Client: My target is holo-[acyl-carrier-protein] synthase: MIIGIGHDICDQRRISRLFDRFGQRFVGRVYTADEQAELASRSNKAAYLAGRFAVKEAVYKALASADQTGMQWQHAQTLSTASGAPALTLSGACLAGLKNVCPTGFSPHLHLSISDEPPYSSAFVVFSALASEQVRQLPPT

My starting nanobody, numbered sequentially along its chain, is: DVQLVESGGGLVQPGGSLRLSCAASESIVGKYEMAWYRQGPGEQRELVAVILSFNLELYADSVKGRFTISRDNAKNMVYLLMSNLRPEDTAVYYCNRDYEGPWGQGTQVTVSS

The predicted pose of the binder on its target:
């Protein structure tokens, strides 16, 4: 079952202006160390930053039914896998929130898609809950 | 479109304090990044402070430690608390969501003895 959905569209030009004006003060507070290491190897920094920014916003929206106290930008990390596909991991209050909205007897699963169409990046985040192998919490028919 | 109305400017002596206010015509303050900009005489408009949607504040080096950006989502207001003001802080101050969006009239801050 779906337990959260979040979507965000991010203007790459606005992210570029934050990066140009604040540099490491922006990047160091919003992006994880591993995301920053990935950024260093990217030729299109604005698209990279905007895409991950959109994911972080989408995660926050997807957890609207949770206690969002203490959620931080760096609690939602997106890194590229070996195939180049983005992979989302949560930490801190974002992870705690996801576990809080996940029903007892279920495991949460994270799904992510990022699209870029200059000057915009967009992110879709879906959180689903799957029963641990046995329990069928399907509604009665 | 959203209208942003700046207020709270005035004439103040060096070392003084002012609190600028920005009223939005729609409920946008909690949804978007909000920023304060300023434009001094003969200068380009510069970004002074920004508050991100998760209440993360960033400041230009020239104002860090002296200015504080904040927001009140329920009142749809953004604020800039300016302390220890200097003559170089003299400018028209603008509140905006987008750097290239429509600009309001701004509020004049003059720091002079």
């Amino acid at each position: 079952m779906i337990i959260g959905i979040g979507h965000d569209i991010c203007d790459q030009r606005r992210i570029s202006r934050l990066f140009d004006r604040f540099g490491q003060r922006f990047v160091g507070r919003v992006y994880t160390a591993d995301e920053q290491a990935e950024l260093a190897s990217r030729s299109n920094k604005a698209a990279y930053l905007a895409g991950r920014f959109a994911v972080k916003e989408a995660v926050y929206k997807a957890l609207a039914s949770a206690d969002q106290t203490g959620m931080q930008w760096q609690h939602a990390q997106t890194l590229s896998t070996a195939s180049g596909a983005p992979a989302l991991t949560l930490s801190g209050a974002c992870l705690a929130g996801l576990k809080n909205v996940c029903p007892t007897g279920f495991s949460p699963h994270l799904h992510l898609s990022i699209s870029d169409e200059p000057p915009y990046s967009s992110a879709f985040v879906v959180f689903s809950a799957l029963a641990s192998e046995q329990v069928r919490q399907l509604p009665p028919t | 479109d959203v209208q942003l109305v700046e207020s709270g400017g005035g004439l103040v002596q060096p070392g003084g304090s002012l609190r600028l206010s920005c009223a939005a015509s729609e409920s946008i303050v909690g949804k978007y990044e909000m920023a304060w900009y300023r434009q001094g005489p003969g200068e380009q408009r510069e970004l002074v402070a920004v508050i991100l949607s998760f209440n993360l504040e960033l400041y230009a080096d020239s104002v860090k430690g002296r200015f504080t950006i904040s927001r009140d989502n329920a009142k749809n207001m953004v604020y800039l608390l300016m302390s220890n003001l200097r003559p170089e802080d003299t400018a028209v101050y603008y509140c905006n969501r987008d750097y290239e969006g429509p600009w309001g009239q701004g509020t004049q801050v003059t720091v002079s003895s």

Consultant: All structures and outcomes here are computed predictions, plausible but untested by experiment.

Client: In the binder's CDR2, S53 hydrogen-bonds to target E57, and L58 rests against target F22, R25 and F26. Is S53K with L58K beneficial, detrimental or neutral?

Consultant: Strongly detrimental, by prediction, so the starting design stays. The mutant has no reliable pose to read contacts from. A lysine at 58 may sit poorly among aromatic rings and an arginine, but either mutation could be responsible.

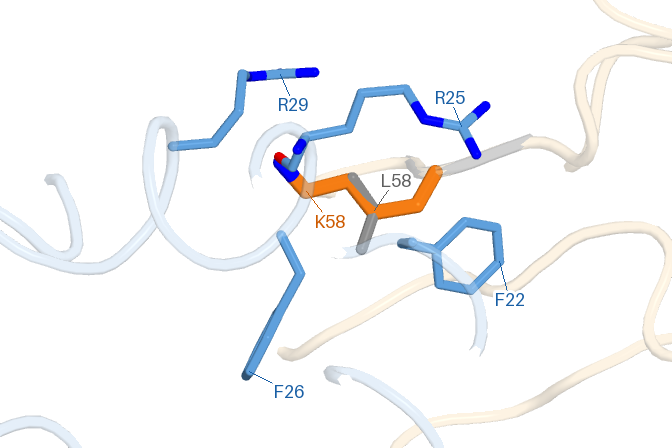
L58K, laid onto the earlier pose, with the old side chain gray, the new one orange and target F22, R25, F26 and R29 blue. These views use one predicted model apiece and draw its polar contacts as dashes; the discussion ignores those that don't recur across predictions.

Client: How does L58F alone, at that same patch, affect predicted affinity?

Consultant: Predicted affinity increases, and this mutant becomes the running best. F58 keeps the leucine's partners and also reaches target R29, while binder N55 gains hydrogen bonds to target W73. The larger, flat ring probably fills out this helical surface of phenylalanines and arginine stems better.

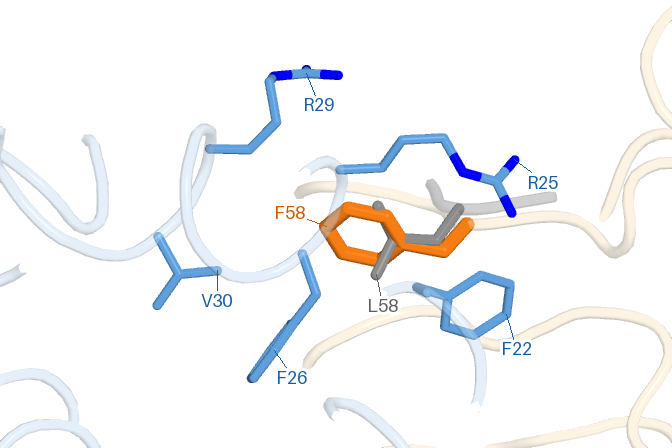
L58F beside target F22, R25, F26, R29 and V30.

Client: True or false: F58W, enlarging the ring that lies on target F22, R25, F26 and R29, weakens predicted binding.

Consultant: True, it is predicted to become much weaker, so F58 stays. The binder adopts a different pose, with W58 against target R21 and F22. The indole may be too bulky for the space phenylalanine occupies.

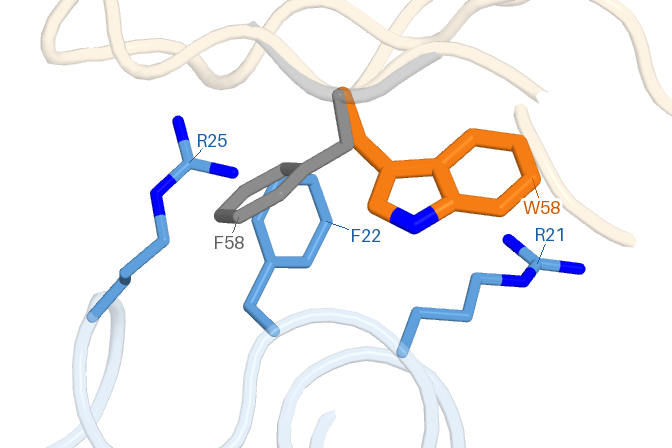
F58W near target R21, F22 and R25, with the old binder laid onto the new pose.

Client: F58H puts a smaller ring on that patch instead. Which label does it get?

Consultant: Detrimental, by a wide predicted margin. The pose shifts, and H58 touches target R21 and F22, hydrogen-bonding to the R21 backbone. Binder L52 and F54 find new contacts, but framework E46 and L47 lose their bonds to target R21. Histidine is probably too polar here. The position seems to want a nonpolar group of about phenylalanine's size.

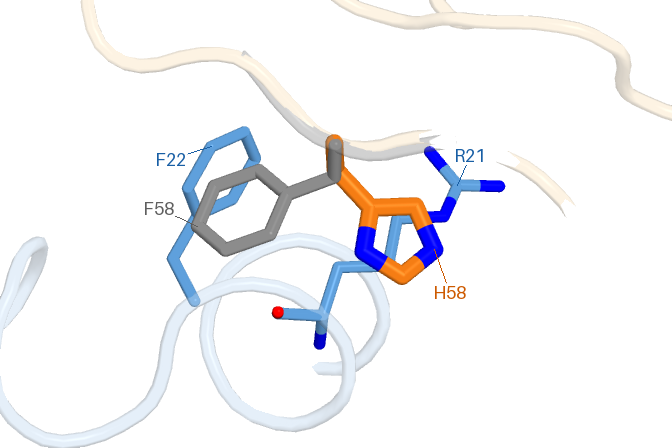
F58H near target R21 and F22, with the old binder laid onto the new pose.

Client: In CDR1, E33 forms a salt bridge with target R14, touches target F53 and lies near the like-charged target E57. In CDR3, Y99 leans on target R17. What do E33R and Y99F do?

Consultant: Modelled affinity decreases, and neither is kept. F99 spreads over target R14, R17 and L18, but R33 sets a positive charge against target R14. Binder E46 and L47 lose their bonds to target R21, and binder N55 its backbone bond to target W73. Repulsion in place of a salt bridge is a plausible cause, though Y99F may contribute.

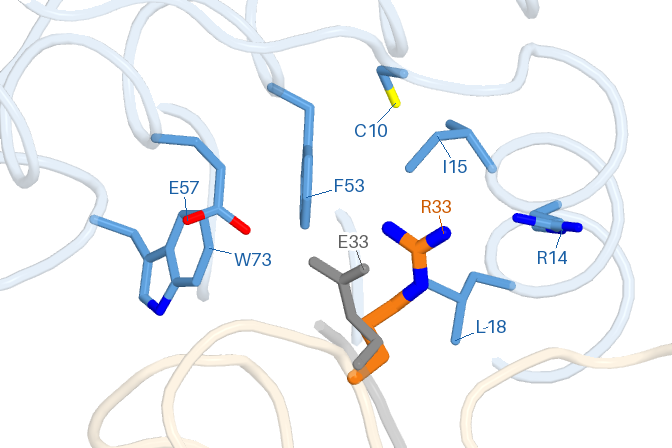
E33R among target R14, L18, F53, E57 and W73.

Client: True or false: Y99W, replacing the tyrosine against target R17, weakens predicted binding.

Consultant: False; predicted binding barely shifts, and Y99 stays. W99 still lies on target R17, while binder V50 loses touch with target L18. The larger ring apparently finds nothing more to hold.

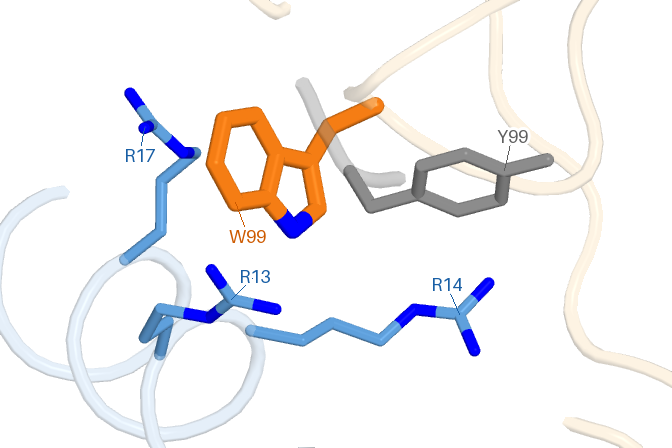
Y99W beside target R13, R14 and R17.

Client: In CDR2, L52 touches target F53 and W73, while D98 in CDR3 has no lasting contact. How would you label L52I with D98F?

Consultant: Detrimental in the predictions, so both are dropped. I52 moves to target L18, and F98 covers target L18 and F22. Binder L56 gains target V30, but binder V50 loses target L18, and the framework bonds to target R21 disappear. The new hydrophobic contacts may come at the expense of better ones.

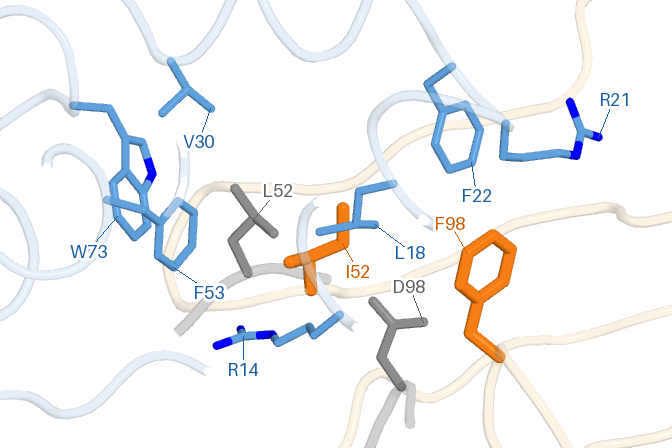
L52I and D98F among target L18, R21, F22, F53 and W73.

Client: In CDR2, N55 hydrogen-bonds to target W73 and the backbone of target M71. Evaluate N55S together with D98N, which neutralizes that unengaged aspartate.

Consultant: There is no discernible effect on predicted affinity, so the running best stands. S55 keeps the bonds to target W73 but not M71, and N98 touches target L18. Either both changes matter little or they offset each other.

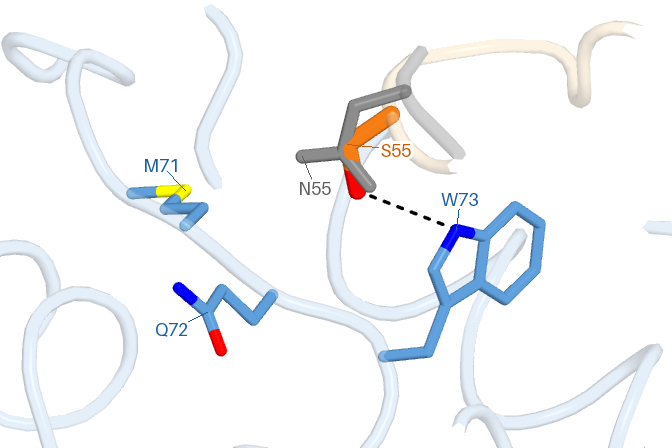
N55S beside target M71, Q72 and W73.

Client: True or false: N55G, removing the side chain that bonds to target M71 and W73, weakens predicted binding.

Consultant: False; computed binding is about the same, and N55 stays. G55 only grazes target W73. Those hydrogen bonds seem to add little, perhaps because water can satisfy the same groups.

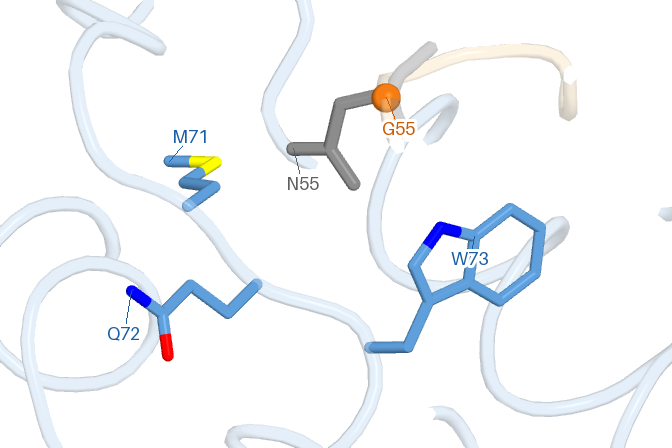
N55G beside target M71, Q72 and W73.

Client: Binder E33 pairs with target R14 close to target E57, the acid that binder S53 hydrogen-bonds to. Is E33Q with S53R beneficial, detrimental or neutral?

Consultant: Beneficial, as modelled, and both join the running best. Q33 hydrogen-bonds to target R14. R53 forms a salt bridge with target E57, lies along target Y60 and W73, and makes a backbone hydrogen bond to W73. Binder F54 gains target M71 and binder D98 pairs with target R17, though binder L52 and N55 give up some contacts. Removing a negative charge near target E57 and supplying a positive one could both help, so neither gets sole credit.

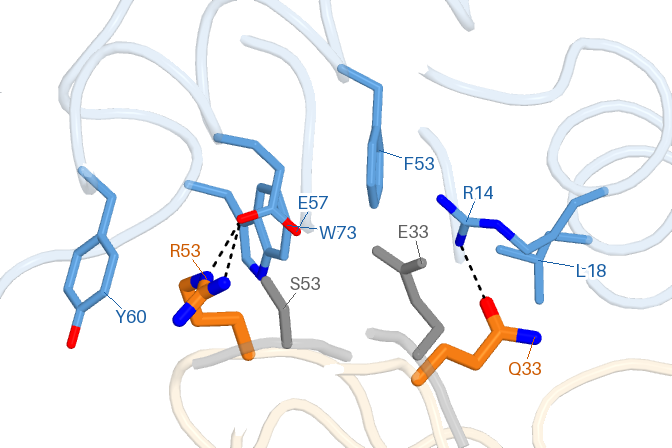
S53R and E33Q among target R14, F53, E57, Y60 and W73.

Client: Binder L52 now rests on target W73, and Y59, also in CDR2, makes a backbone hydrogen bond to target R25. What is the effect of L52V with Y59F?

Consultant: Predicted affinity falls sharply, and neither is kept. V52 touches target F53 instead of W73, while F59 retains the backbone bond. Binder L56 gains target V30, and binder F54 loses target Q72. As with isoleucine, a β-branched residue may fit position 52 poorly, but these contacts hardly explain so large a drop.

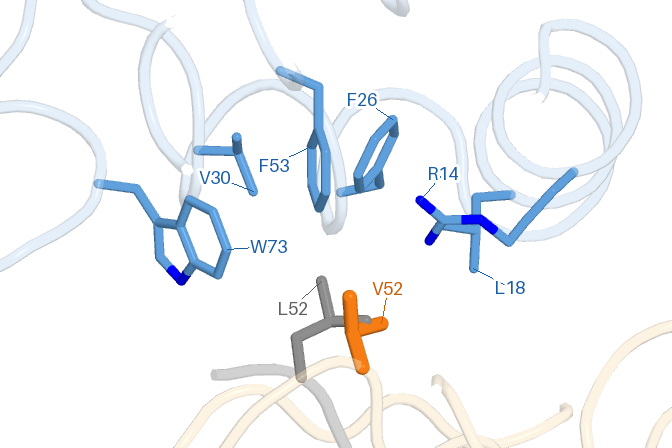
L52V among target L18, F26, V30, F53 and W73.

Client: In CDR2, F54 nestles against target Y60, M71, Q72 and W73. Binder D98 touches target R14 and pairs with target R17. True or false: F54L with D98Y weakens predicted binding.

Consultant: True, it is expected to be far weaker, so the running best holds. L54 reaches only target Y60 and Q72, and Y98 merely brushes target R14. Reduced packing on the target loop and the lost salt bridge could each be costly.

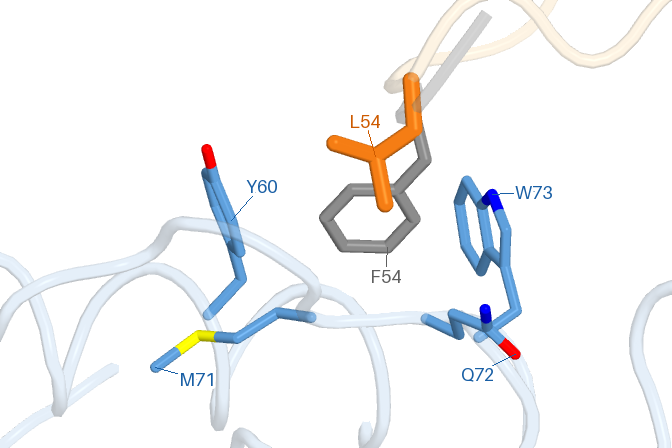
F54L beside target Y60, M71, Q72 and W73.

Client: F54Y adds a hydroxyl to that same ring, and Y99E replaces a tyrosine that now only skims target R17. Which label fits the pair?

Consultant: Beneficial, by prediction, making this the running best. Y54 keeps target Y60, M71, Q72 and W73, and E99 settles against target R17. An acid probably suits this arginine-rich helix even without a salt bridge, while tyrosine preserves the aromatic packing. Their contributions can't be separated.

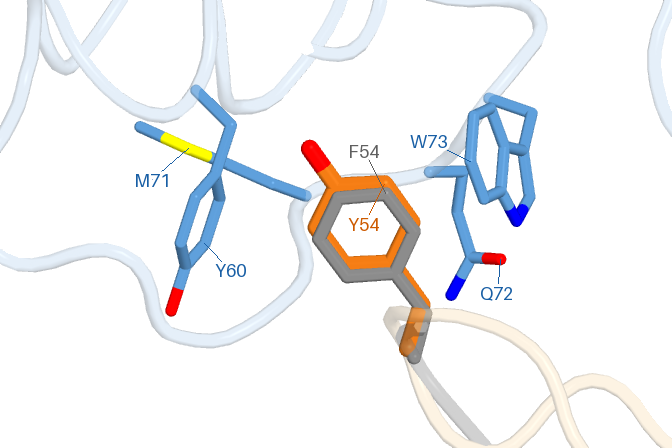
F54Y beside target Y60, M71, Q72 and W73.

Client: In CDR2, V50 sits on target L18 and F22, and Y54 spans target Y60, M71, Q72 and W73. Evaluate V50M with Y54D.

Consultant: Computed affinity decreases greatly, and both are discarded. M50 holds only target L18, and D54 trades the ring's packing for a hydrogen bond to target W73. Binder R53 loses its backbone bond to that tryptophan, and binder L56 its contact with it. The salt bridge to target R17 passes from binder D98 to E99. Losing the ring likely loosens its neighbours, though methionine may also hurt.

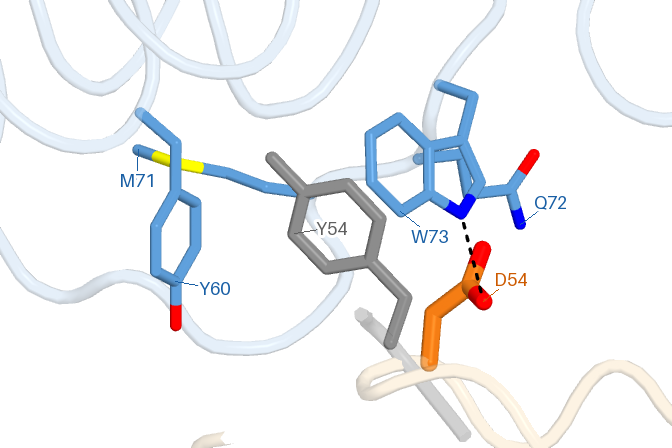
Y54D beside target Y60, M71, Q72 and W73.

Client: In CDR3, E100 has only a glancing contact with target R13 and R17. True or false: E100R, with Y54L at the ring beside target W73, weakens predicted binding.

Consultant: True, modelled binding weakens, so neither is kept. R100 finds no stable partner, and L54 again keeps target Y60 and Q72 while losing M71 and W73. That repetition suggests leucine covers too little surface, although a positive charge near the target's arginines may add to the loss.

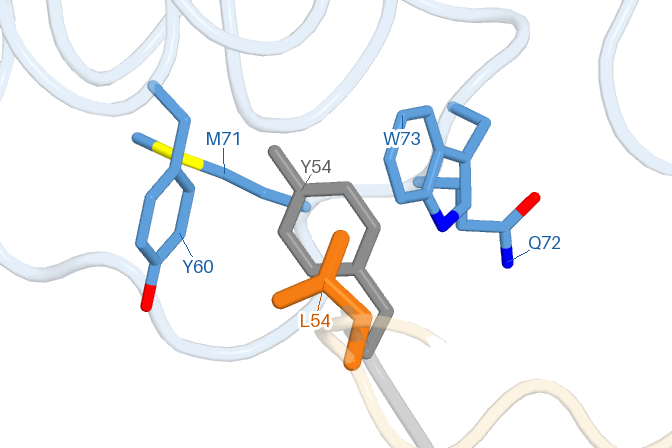
Y54L beside target Y60, M71, Q72 and W73.

Client: Binder Q33 hydrogen-bonds to target R14, and binder E99 lies against target R17. What do Q33T and E99D do?

Consultant: Predicted affinity decreases, leaving the running best unchanged. T33 makes no lasting contact. D99 forms a salt bridge with target R17, while binder D98 switches from that arginine to target R14. Threonine is probably too short to replace glutamine, and the rearranged charge pairs apparently don't compensate.

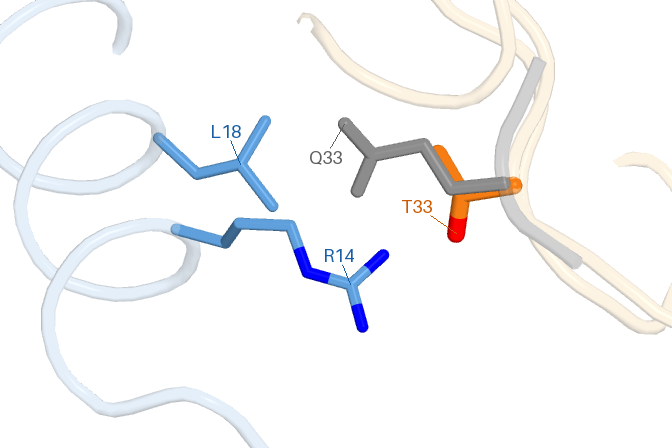
Q33T beside target R14 and L18.

Client: Which design is best overall?

Consultant: The one carrying E33Q, S53R, F54Y, L58F and Y99E. It is predicted to bind far better than the start, with a confidently modelled interface: DVQLVESGGGLVQPGGSLRLSCAASESIVGKYQMAWYRQGPGEQRELVAVILRYNLEFYADSVKGRFTISRDNAKNMVYLLMSNLRPEDTAVYYCNRDEEGPWGQGTQVTVSS

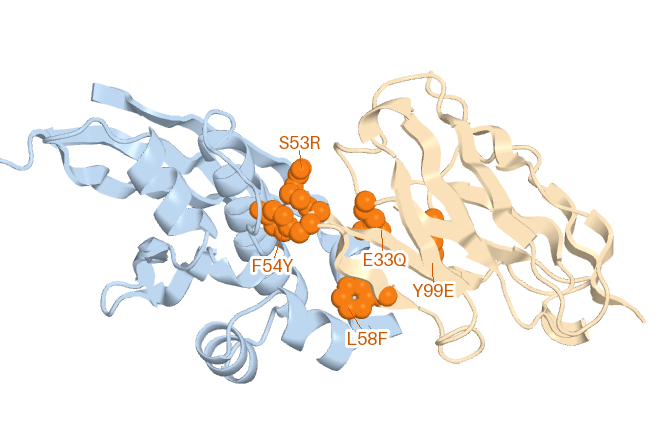
The final complex, with the target pale blue, the binder pale orange and side chains that differ from the start as orange spheres.

Client: What does this target want from a binder?

Consultant: The predictions favor an interface carried by CDR2. The clearest preference, seen through single mutations, is phenylalanine at 58 against target F22, R25, F26 and R29. Paired mutations suggest an aromatic ring at 54 against target Y60 and the stretch from M71 to W73, and arginine at 53 facing target E57. Binder V50, L52 and L56 supply the surrounding nonpolar contacts.

Along the target's arginines, the predictions favor neutral polar or acidic partners: glutamine at 33 for R14, and acids at 98 and 99 for R17. Framework L47 and D61 engage target R21 and R25 respectively, while binder position 55 tolerates smaller residues.

They argue against tryptophan or histidine at 58. Less certainly, because these mutations come in pairs, they disfavor lysines at 53 and 58 together, leucine or aspartate at 54, β-branching at 52, aromatics at 98, and arginine or threonine at 33.